Client: My starting design is an antibody Fv against the flagellar protein FliJ from Betaproteobacteria. How does it sit?

Target: MKPRAAWPVLAKKAKEKCDEALAELKKERDRASHLEQSRARMNLLYVDYMRRSKEAESRAHSMSETLNFRGFMQQLQSLISRVDIDLMEAQHAVEVKRLALKAAEQKRIQMETLVEQDLKAVRDFHRKREQKEMDAAGVTLYNLKH

Starting design: VH: QVQLQESGPGLVKPSETLSLTCTVSGFSGSLYSLHWVRQAPGKGLEWLGVIRKSGNAKYNTPFTSRLTISVDTSKNQFSLKLSSVTAADTAVYYCARSYNLLLDHWGQGTLVTVSS VL: EIVLTQSPDFQSVTPKEKVTITCRASQSVINVLHWYQQKPDQSPKLLIKHASTLESGIPSRFSGSGSGTDFTLTINSLEAEDAATYYCQQDRSLPLTFGQGTKLEIK

In silico complex, binder last:
Amino acid sequence: MKPRAAWPVLAKKAKEKCDEALAELKKERDRASHLEQSRARMNLLYVDYMRRSKEAESRAHSMSETLNFRGFMQQLQSLISRVDIDLMEAQHAVEVKRLALKAAEQKRIQMETLVEQDLKAVRDFHRKREQKEMDAAGVTLYNLKH
Amino acid sequence: QVQLQESGPGLVKPSETLSLTCTVSGFSGSLYSLHWVRQAPGKGLEWLGVIRKSGNAKYNTPFTSRLTISVDTSKNQFSLKLSSVTAADTAVYYCARSYNLLLDHWGQGTLVTVSS
Amino acid sequence: EIVLTQSPDFQSVTPKEKVTITCRASQSVINVLHWYQQKPDQSPKLLIKHASTLESGIPSRFSGSGSGTDFTLTINSLEAEDAATYYCQQDRSLPLTFGQGTKLEIK
């Protein structure tokens, strides 16, 4: 009885699929992180500009200054909103890849378990057969002497 | 518990603007988004668009010129406006909430008929 | 845009029989394919998410399988209350798209 040759190959393939899925997940996480950082920087700028606009309203200022603050804050809010949708899509892509990795890991564990069970069964079979052969050889030797 | 309720006129004349409101309770997370989906009588489901609390929306391609989705966060209300309607826009209109794009809660729907 | 094609469009089924509905995507959706049940005059109800995960409160007679482009919804022992229209839906990318629907009726 010999171990099944195909199962170690399948286990190796499953491991390779896991490695590929992990690499894809990391790539998507990096992209989402970049978008989060961009949104965070734009939010900080928006808050800073809102504070500066409020301070300008507390002192004598021109209509031109007021229109400039309002225009810039509107543009910045639009950019933040666009990044918010992009980030939603990027975060979703991360979840999709995480689920793909989970499935690949489950398959790898399944294949590795089958390989280990097959090897154990082969060892047990040979051990039992060797014991039977030793028992039979002892009887044969006894009969030859007598 | 999340609840969604659509409201608006049930009858709209051709060439006018269809206007609907979705009132949402239990909508407090930054990862949630609100979608509009419609279903013509006897037909399948058609996704119209999505909006986040930020007010930024994305629309299904055929509707980009006619559809506006907006939000009033102080009232937990989302609005849909579809301009230049025809009989083809007769449908049950649903609002639906998603977490990470999974549509897990739907309103009861409201029938809008486009007729003269 | 990802097109989802369901089969069959309509099926008349005897109670307690096994029902299989298929959904084919025009491009891979990995496993972000969901199944909804819609009874007459009701809104859609989520049955199965991510191809095979049963939503809380949904009977175990419902199951889903598949990945990539080919997906299957199975009802292992049809009950009268299962008469409804079933839709697959993908959220791999926007726009979100639905299959055209499969209507099940009881003989």

Consultant: All the structures and binding effects here are computed predictions, not measurements. H: and L: mark the binder's heavy and light chains, target residues have no prefix, and each chain is numbered sequentially.

The Fv lies along a helical face. In CDR-H2, H:Arg52 and H:Lys58 form salt bridges with Asp84 and Glu89. In the middle, H:Asn100 and L:Asp91 hydrogen-bond to His92, while H:Leu101 rests against Met88 and His92. Farther along, the light chain covers Val96, Leu99 and Ala100. We'll compare each variant with the parent sequence, meaning the best design so far.

Client: L:Ile30, in CDR-L1, rests on Val96 and Ala100. True or false: the L:p.Ile30Tyr variant is predicted to bind less tightly than the starting design.

Consultant: False; it is predicted to bind more tightly, and becomes the parent sequence. Tyrosine keeps both contacts and adds a hydrogen bond to Lys97. Its ring probably covers the nonpolar patch while its hydroxyl offers a polar partner that isoleucine cannot.

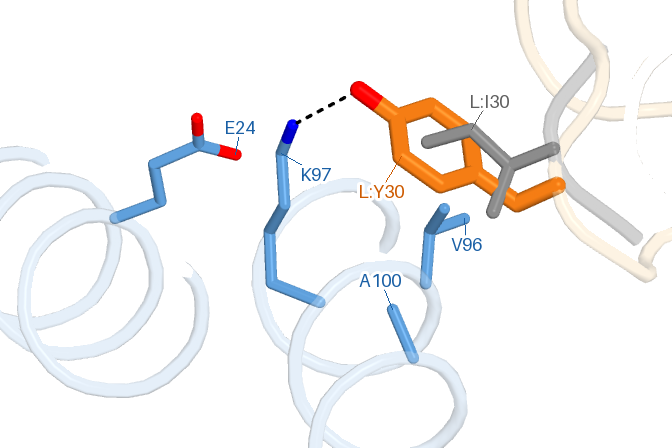
L:p.Ile30Tyr, with the old side chain gray, the new one orange, and target residues Glu24, Val96, Lys97 and Ala100 blue. Dashes in these pictures mark polar contacts in a single prediction; some don't hold up in repeat predictions, and the text doesn't count them.

Client: H:Arg52 pairs with Asp84 and lies against Ile85 and Met88. Does H:p.Arg52Asn cost us anything in binding?

Consultant: Yes, the predicted loss is large, and no reliable bound arrangement emerges. Short, neutral asparagine presumably replaces neither the charge nor the reach of arginine.

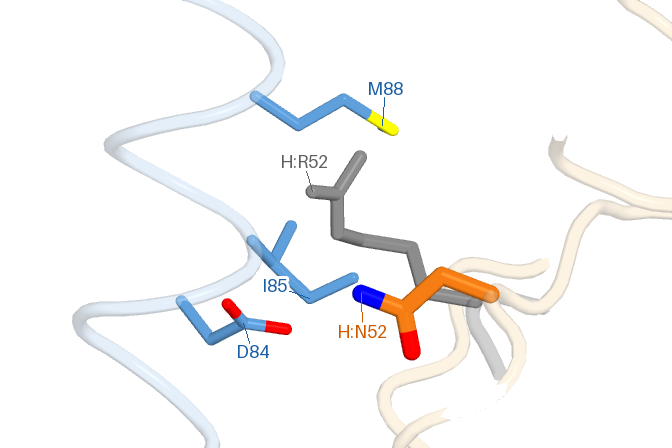
H:p.Arg52Asn, overlaid on the parent's pose beside target Asp84, Ile85 and Met88.

Client: H:Val50, in CDR-H2, just grazes Met88, while L:Tyr30 contacts Val96, Lys97 and Ala100. Assess whether H:p.Val50Tyr/L:p.Tyr30Ser is likely to gain or lose affinity.

Consultant: Likely to lose a great deal. The complex is too uncertain to read contacts from. Added bulk near Met88 or the loss of the light-chain ring could be responsible, and this pair alone can't separate them.

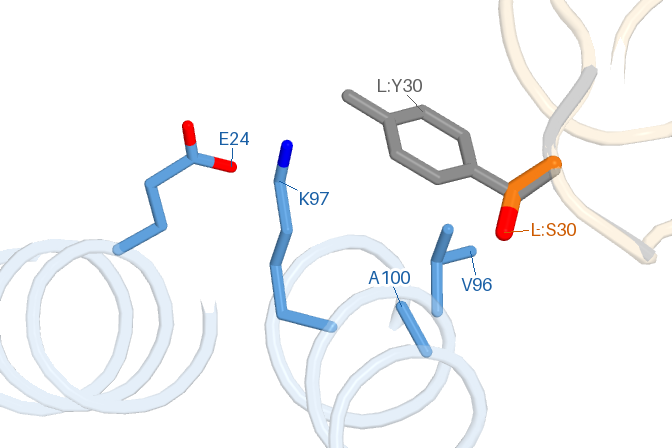
L:p.Tyr30Ser, overlaid on the parent's pose near target Glu24, Val96, Lys97 and Ala100.

Client: L:p.Tyr30Trp exchanges that same tyrosine, with its bond to Lys97, for a larger aromatic. True or false: this variant should bind less tightly than the parent sequence.

Consultant: True, it is predicted to bind far less tightly, with no dependable placement on the target. Aromatic character evidently isn't enough; the broader indole may not fit, and it lacks the hydroxyl.

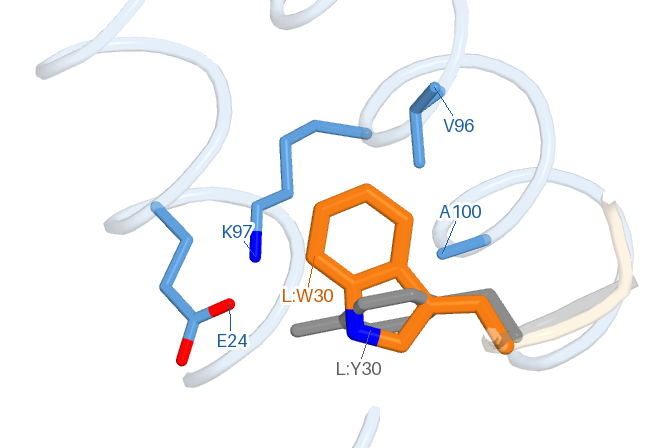
L:p.Tyr30Trp, laid onto the parent's pose with target Glu24, Val96, Lys97 and Ala100.

Client: Back to H:Val50, at the edge of Met88. Does H:p.Val50Tyr alone cost us anything?

Consultant: Yes, modelled binding falls sharply, and the Fv can't be placed with confidence. So this mutation is damaging even with L:Tyr30 intact. Valine's faint contact probably doesn't mean there is room for a ring.

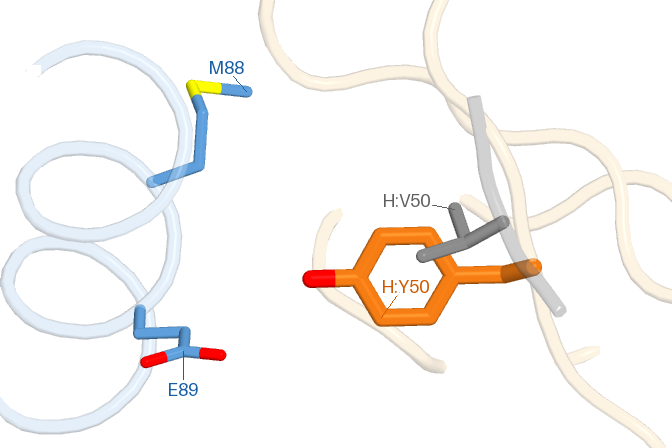
H:p.Val50Tyr beside target Met88 and Glu89.

Client: H:Ser33, in CDR-H1, also only brushes Met88. Is H:p.Ser33Met likely to gain or lose affinity?

Consultant: Likely to lose, and heavily. There is no trustworthy complex to show why. Two methionines can pack well together, but a longer side chain here may crowd the binder's own loops around Met88.

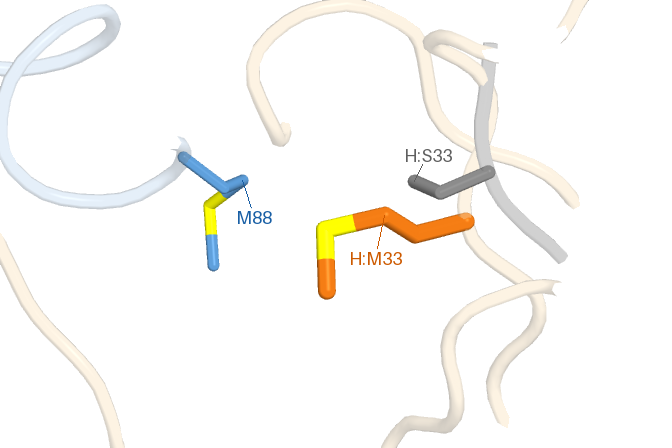
H:p.Ser33Met next to target Met88.

Client: L:His50, in CDR-L2, sits against Leu99. True or false: L:p.His50Met is expected to weaken binding.

Consultant: True, it is expected to bind much more weakly, and its binding mode is unresolved. Although methionine is a reasonable partner for leucine, histidine's flat shape or polar nitrogens may matter more than hydrophobicity.

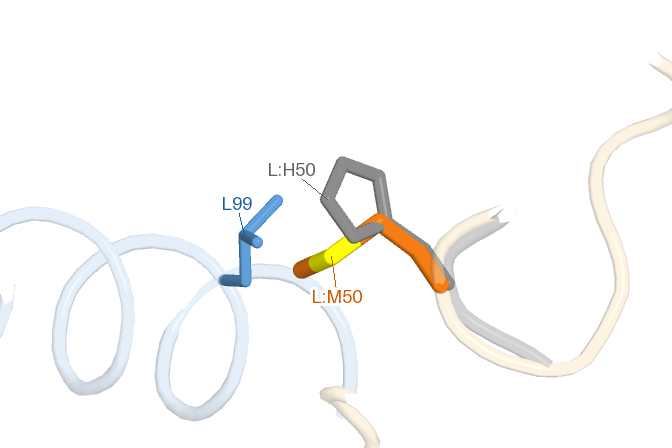
L:p.His50Met, superimposed on the parent's pose at target Leu99.

Client: L:Asn31, in CDR-L1, hardly reaches that same Leu99. Does L:p.Asn31Val cost us any binding?

Consultant: No, it gains predicted binding, and joins L:Tyr30 in the parent sequence. Valine now packs against Leu99, and a compact nonpolar group probably suits that leucine better than an amide does. Elsewhere, H:Lys58 loses a contact with Ile85, but the balance remains favorable.

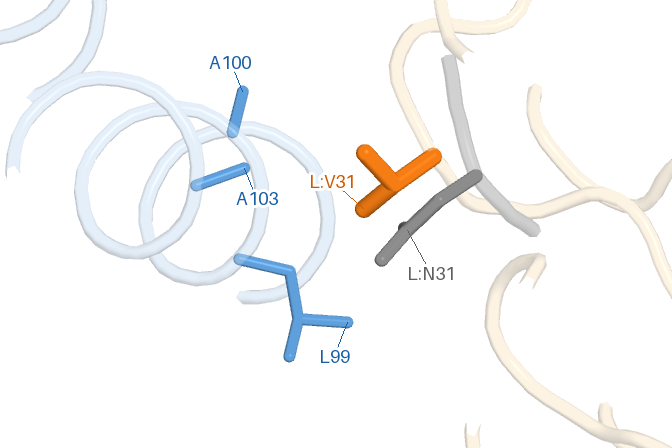
L:p.Asn31Val with target Leu99, Ala100 and Ala103.

Client: H:Arg52 now bridges to Asp84 and touches Met88. L:Tyr30 lies over Val96, Lys97 and Ala100, hydrogen-bonding to the lysine. Assess the likely effect of H:p.Arg52Ile/L:p.Tyr30Glu on affinity.

Consultant: It is likely to lose affinity. H:Ile52 touches Asp84 and Met88 but can't form the salt bridge. L:Glu30 packs against Lys97 and forms a salt bridge with it, yet gives up Val96 and Ala100 and sits near the similarly charged Glu24. L:Arg92 also ends up close to Lys97, another like-charge pairing. The new bridge seems too little to offset all this, though neither mutation can be blamed alone.

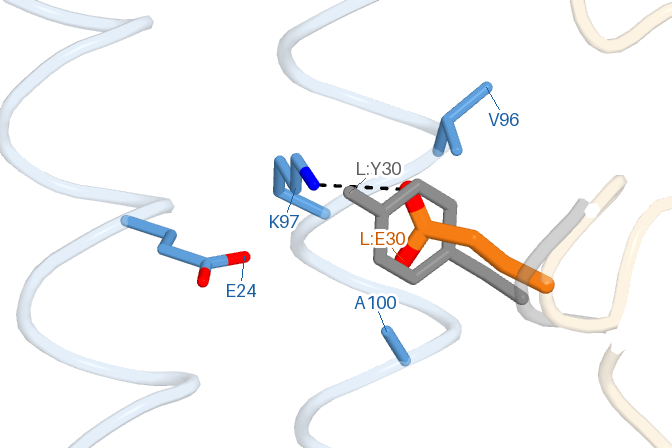
L:p.Tyr30Glu among target Glu24, Val96, Lys97 and Ala100.

Client: L:Val32 in CDR-L1 contacts Val96, and L:Asp91 in CDR-L3 hydrogen-bonds to His92 through both backbone and side chain. True or false: L:p.Val32Thr/L:p.Asp91Thr should bind less tightly than the parent sequence.

Consultant: True, far less tightly in the prediction, which gives no credible docked structure. One threonine brings a hydroxyl to a nonpolar contact, and the other removes a carboxylate beside His92. Either or both could explain it.

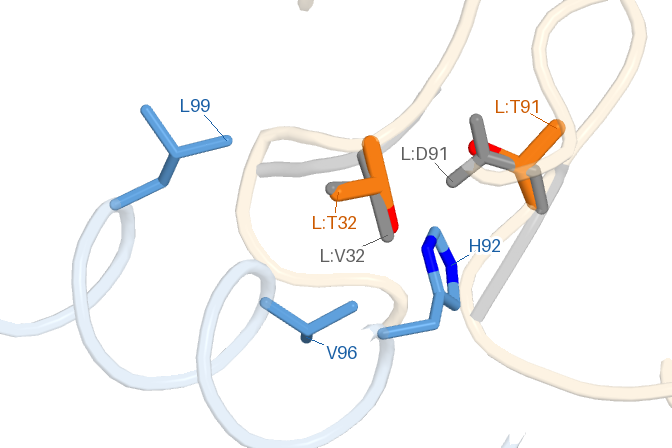
L:p.Val32Thr/L:p.Asp91Thr with target His92, Val96 and Leu99.

Client: Take L:Tyr30 again, spanning Val96, Lys97 and Ala100. Does L:p.Tyr30Asn cost us anything?

Consultant: Yes, computed binding drops. Asparagine keeps only the Val96 contact. It can form hydrogen bonds, but is probably too short to cover the patch and reach Lys97.

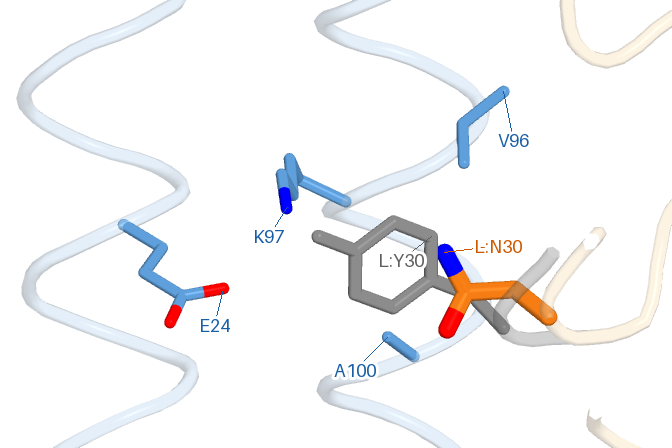
L:p.Tyr30Asn near target Glu24, Val96, Lys97 and Ala100.

Client: Suppose that replacement comes with one at L:Arg92, in CDR-L3, which only skims His92 and Val96. Is L:p.Tyr30Asn/L:p.Arg92Tyr likely to gain or lose affinity?

Consultant: Likely to lose it. L:Tyr92 does settle against Val96, but L:Asn30 makes only marginal contact with Val96 and Ala100. A ring on the neighboring loop apparently doesn't make up for the one removed.

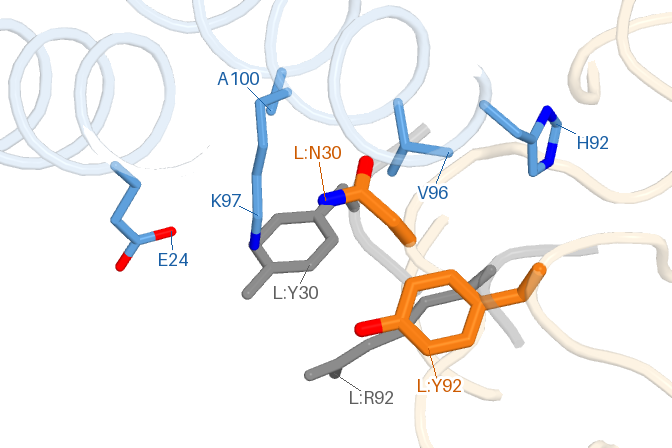
L:p.Tyr30Asn/L:p.Arg92Tyr with target Glu24, His92, Val96, Lys97 and Ala100.

Client: In CDR-H2, H:Ser54 hydrogen-bonds to Asp84, and H:Asn56 leans on Ser81 and Ile85. True or false: H:p.Ser54Thr/H:p.Asn56Gly is predicted to bind less tightly.

Consultant: False; predicted binding is tighter, so both mutations enter the parent sequence. H:Thr54 keeps the hydrogen bond and packs against Ser81 and Asp84, while H:Gly56 scarcely meets the target. H:Lys58 regains Ile85 and adds a salt bridge to Asp86, although H:Arg52 now lies near the positive Arg39. Threonine's methyl may improve the fit, and glycine may let the loop settle, but their contributions aren't separated.

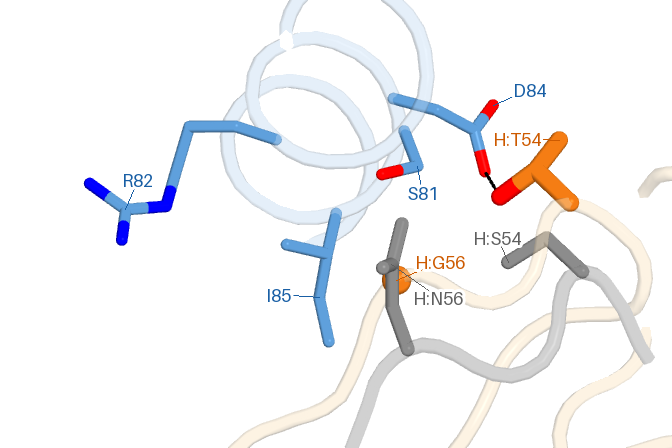
H:p.Ser54Thr/H:p.Asn56Gly beside target Ser81, Arg82, Asp84 and Ile85.

Client: In that loop, H:Ala57 has only a glancing contact with Ile85. H:Lys58 rests on Ile85 and Glu89, with salt bridges to Asp86 and Glu89. Does H:p.Ala57Phe/H:p.Lys58Leu cost us binding?

Consultant: Yes, binding is expected to weaken. H:Phe57 merely brushes Ser81 and Ile85, and H:Leu58 keeps Ile85 without either salt bridge. Nearby, H:Val50 gains contact with Met88, H:Arg52 trades Ile85 for packing on Asp84 and a hydrogen bond to its backbone, and H:Thr54 loses its packing. The missing charge pairs are a plausible cause, but the phenylalanine may contribute.

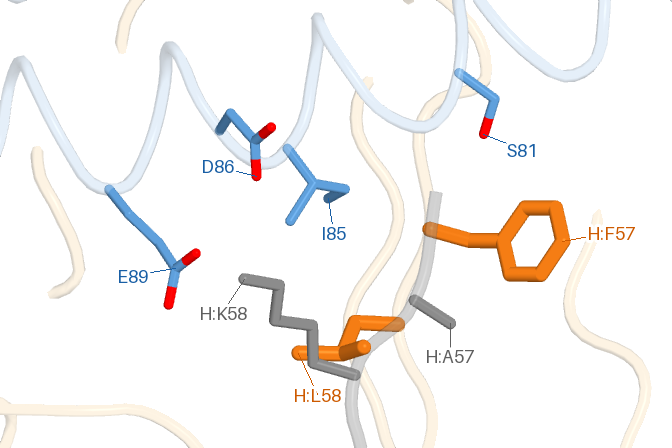
H:p.Ala57Phe/H:p.Lys58Leu with target Ser81, Ile85, Asp86 and Glu89.

Client: Which design comes out best overall?

Consultant: The one carrying H:p.Ser54Thr/H:p.Asn56Gly/L:p.Ile30Tyr/L:p.Asn31Val. It is predicted to bind far better than the starting design, with moderate confidence in the modelled interface.

Final design: VH: QVQLQESGPGLVKPSETLSLTCTVSGFSGSLYSLHWVRQAPGKGLEWLGVIRKTGGAKYNTPFTSRLTISVDTSKNQFSLKLSSVTAADTAVYYCARSYNLLLDHWGQGTLVTVSS VL: EIVLTQSPDFQSVTPKEKVTITCRASQSVYVVLHWYQQKPDQSPKLLIKHASTLESGIPSRFSGSGSGTDFTLTINSLEAEDAATYYCQQDRSLPLTFGQGTKLEIK

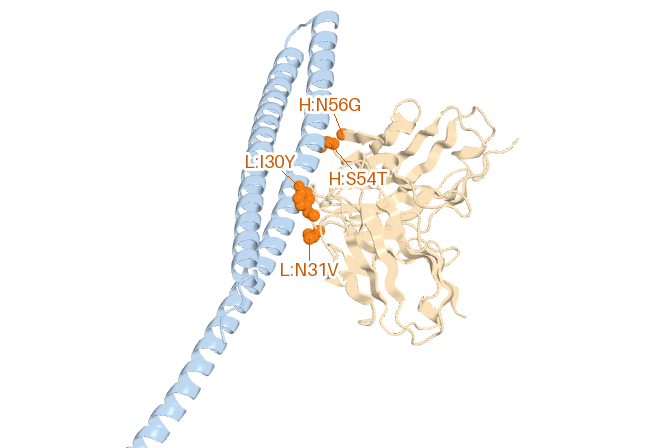
The whole final complex, with the target pale blue, the binder pale orange, and side chains that differ from the start as orange spheres.

Client: So what does this target want from a binder?

Consultant: At the acidic stretch of Asp84, Asp86 and Glu89, the predictions favor long, positive side chains, H:Arg52 and H:Lys58, along with the pairing of H:Thr54 and H:Gly56. In the center, His92 takes hydrogen bonds from H:Asn100 and L:Asp91 and nonpolar cover from H:Leu101, though no variant isolates those residues.

Over Val96, Leu99 and Ala100, they favor closely fitted packing: compact L:Val31 and L:Val32, the ring of L:His50, and L:Tyr30, which also reaches Lys97. That tyrosine's hydrogen bond is absent from the final model, so its packing looks like the steadier feature.

They argue against bulk at H:Ser33 or H:Val50 beside Met88, methionine in place of L:His50, and either short polar residues or tryptophan in place of L:Tyr30. Variants that remove the heavy-chain salt bridges, or put threonine at both L:Val32 and L:Asp91, are also predicted to bind more weakly.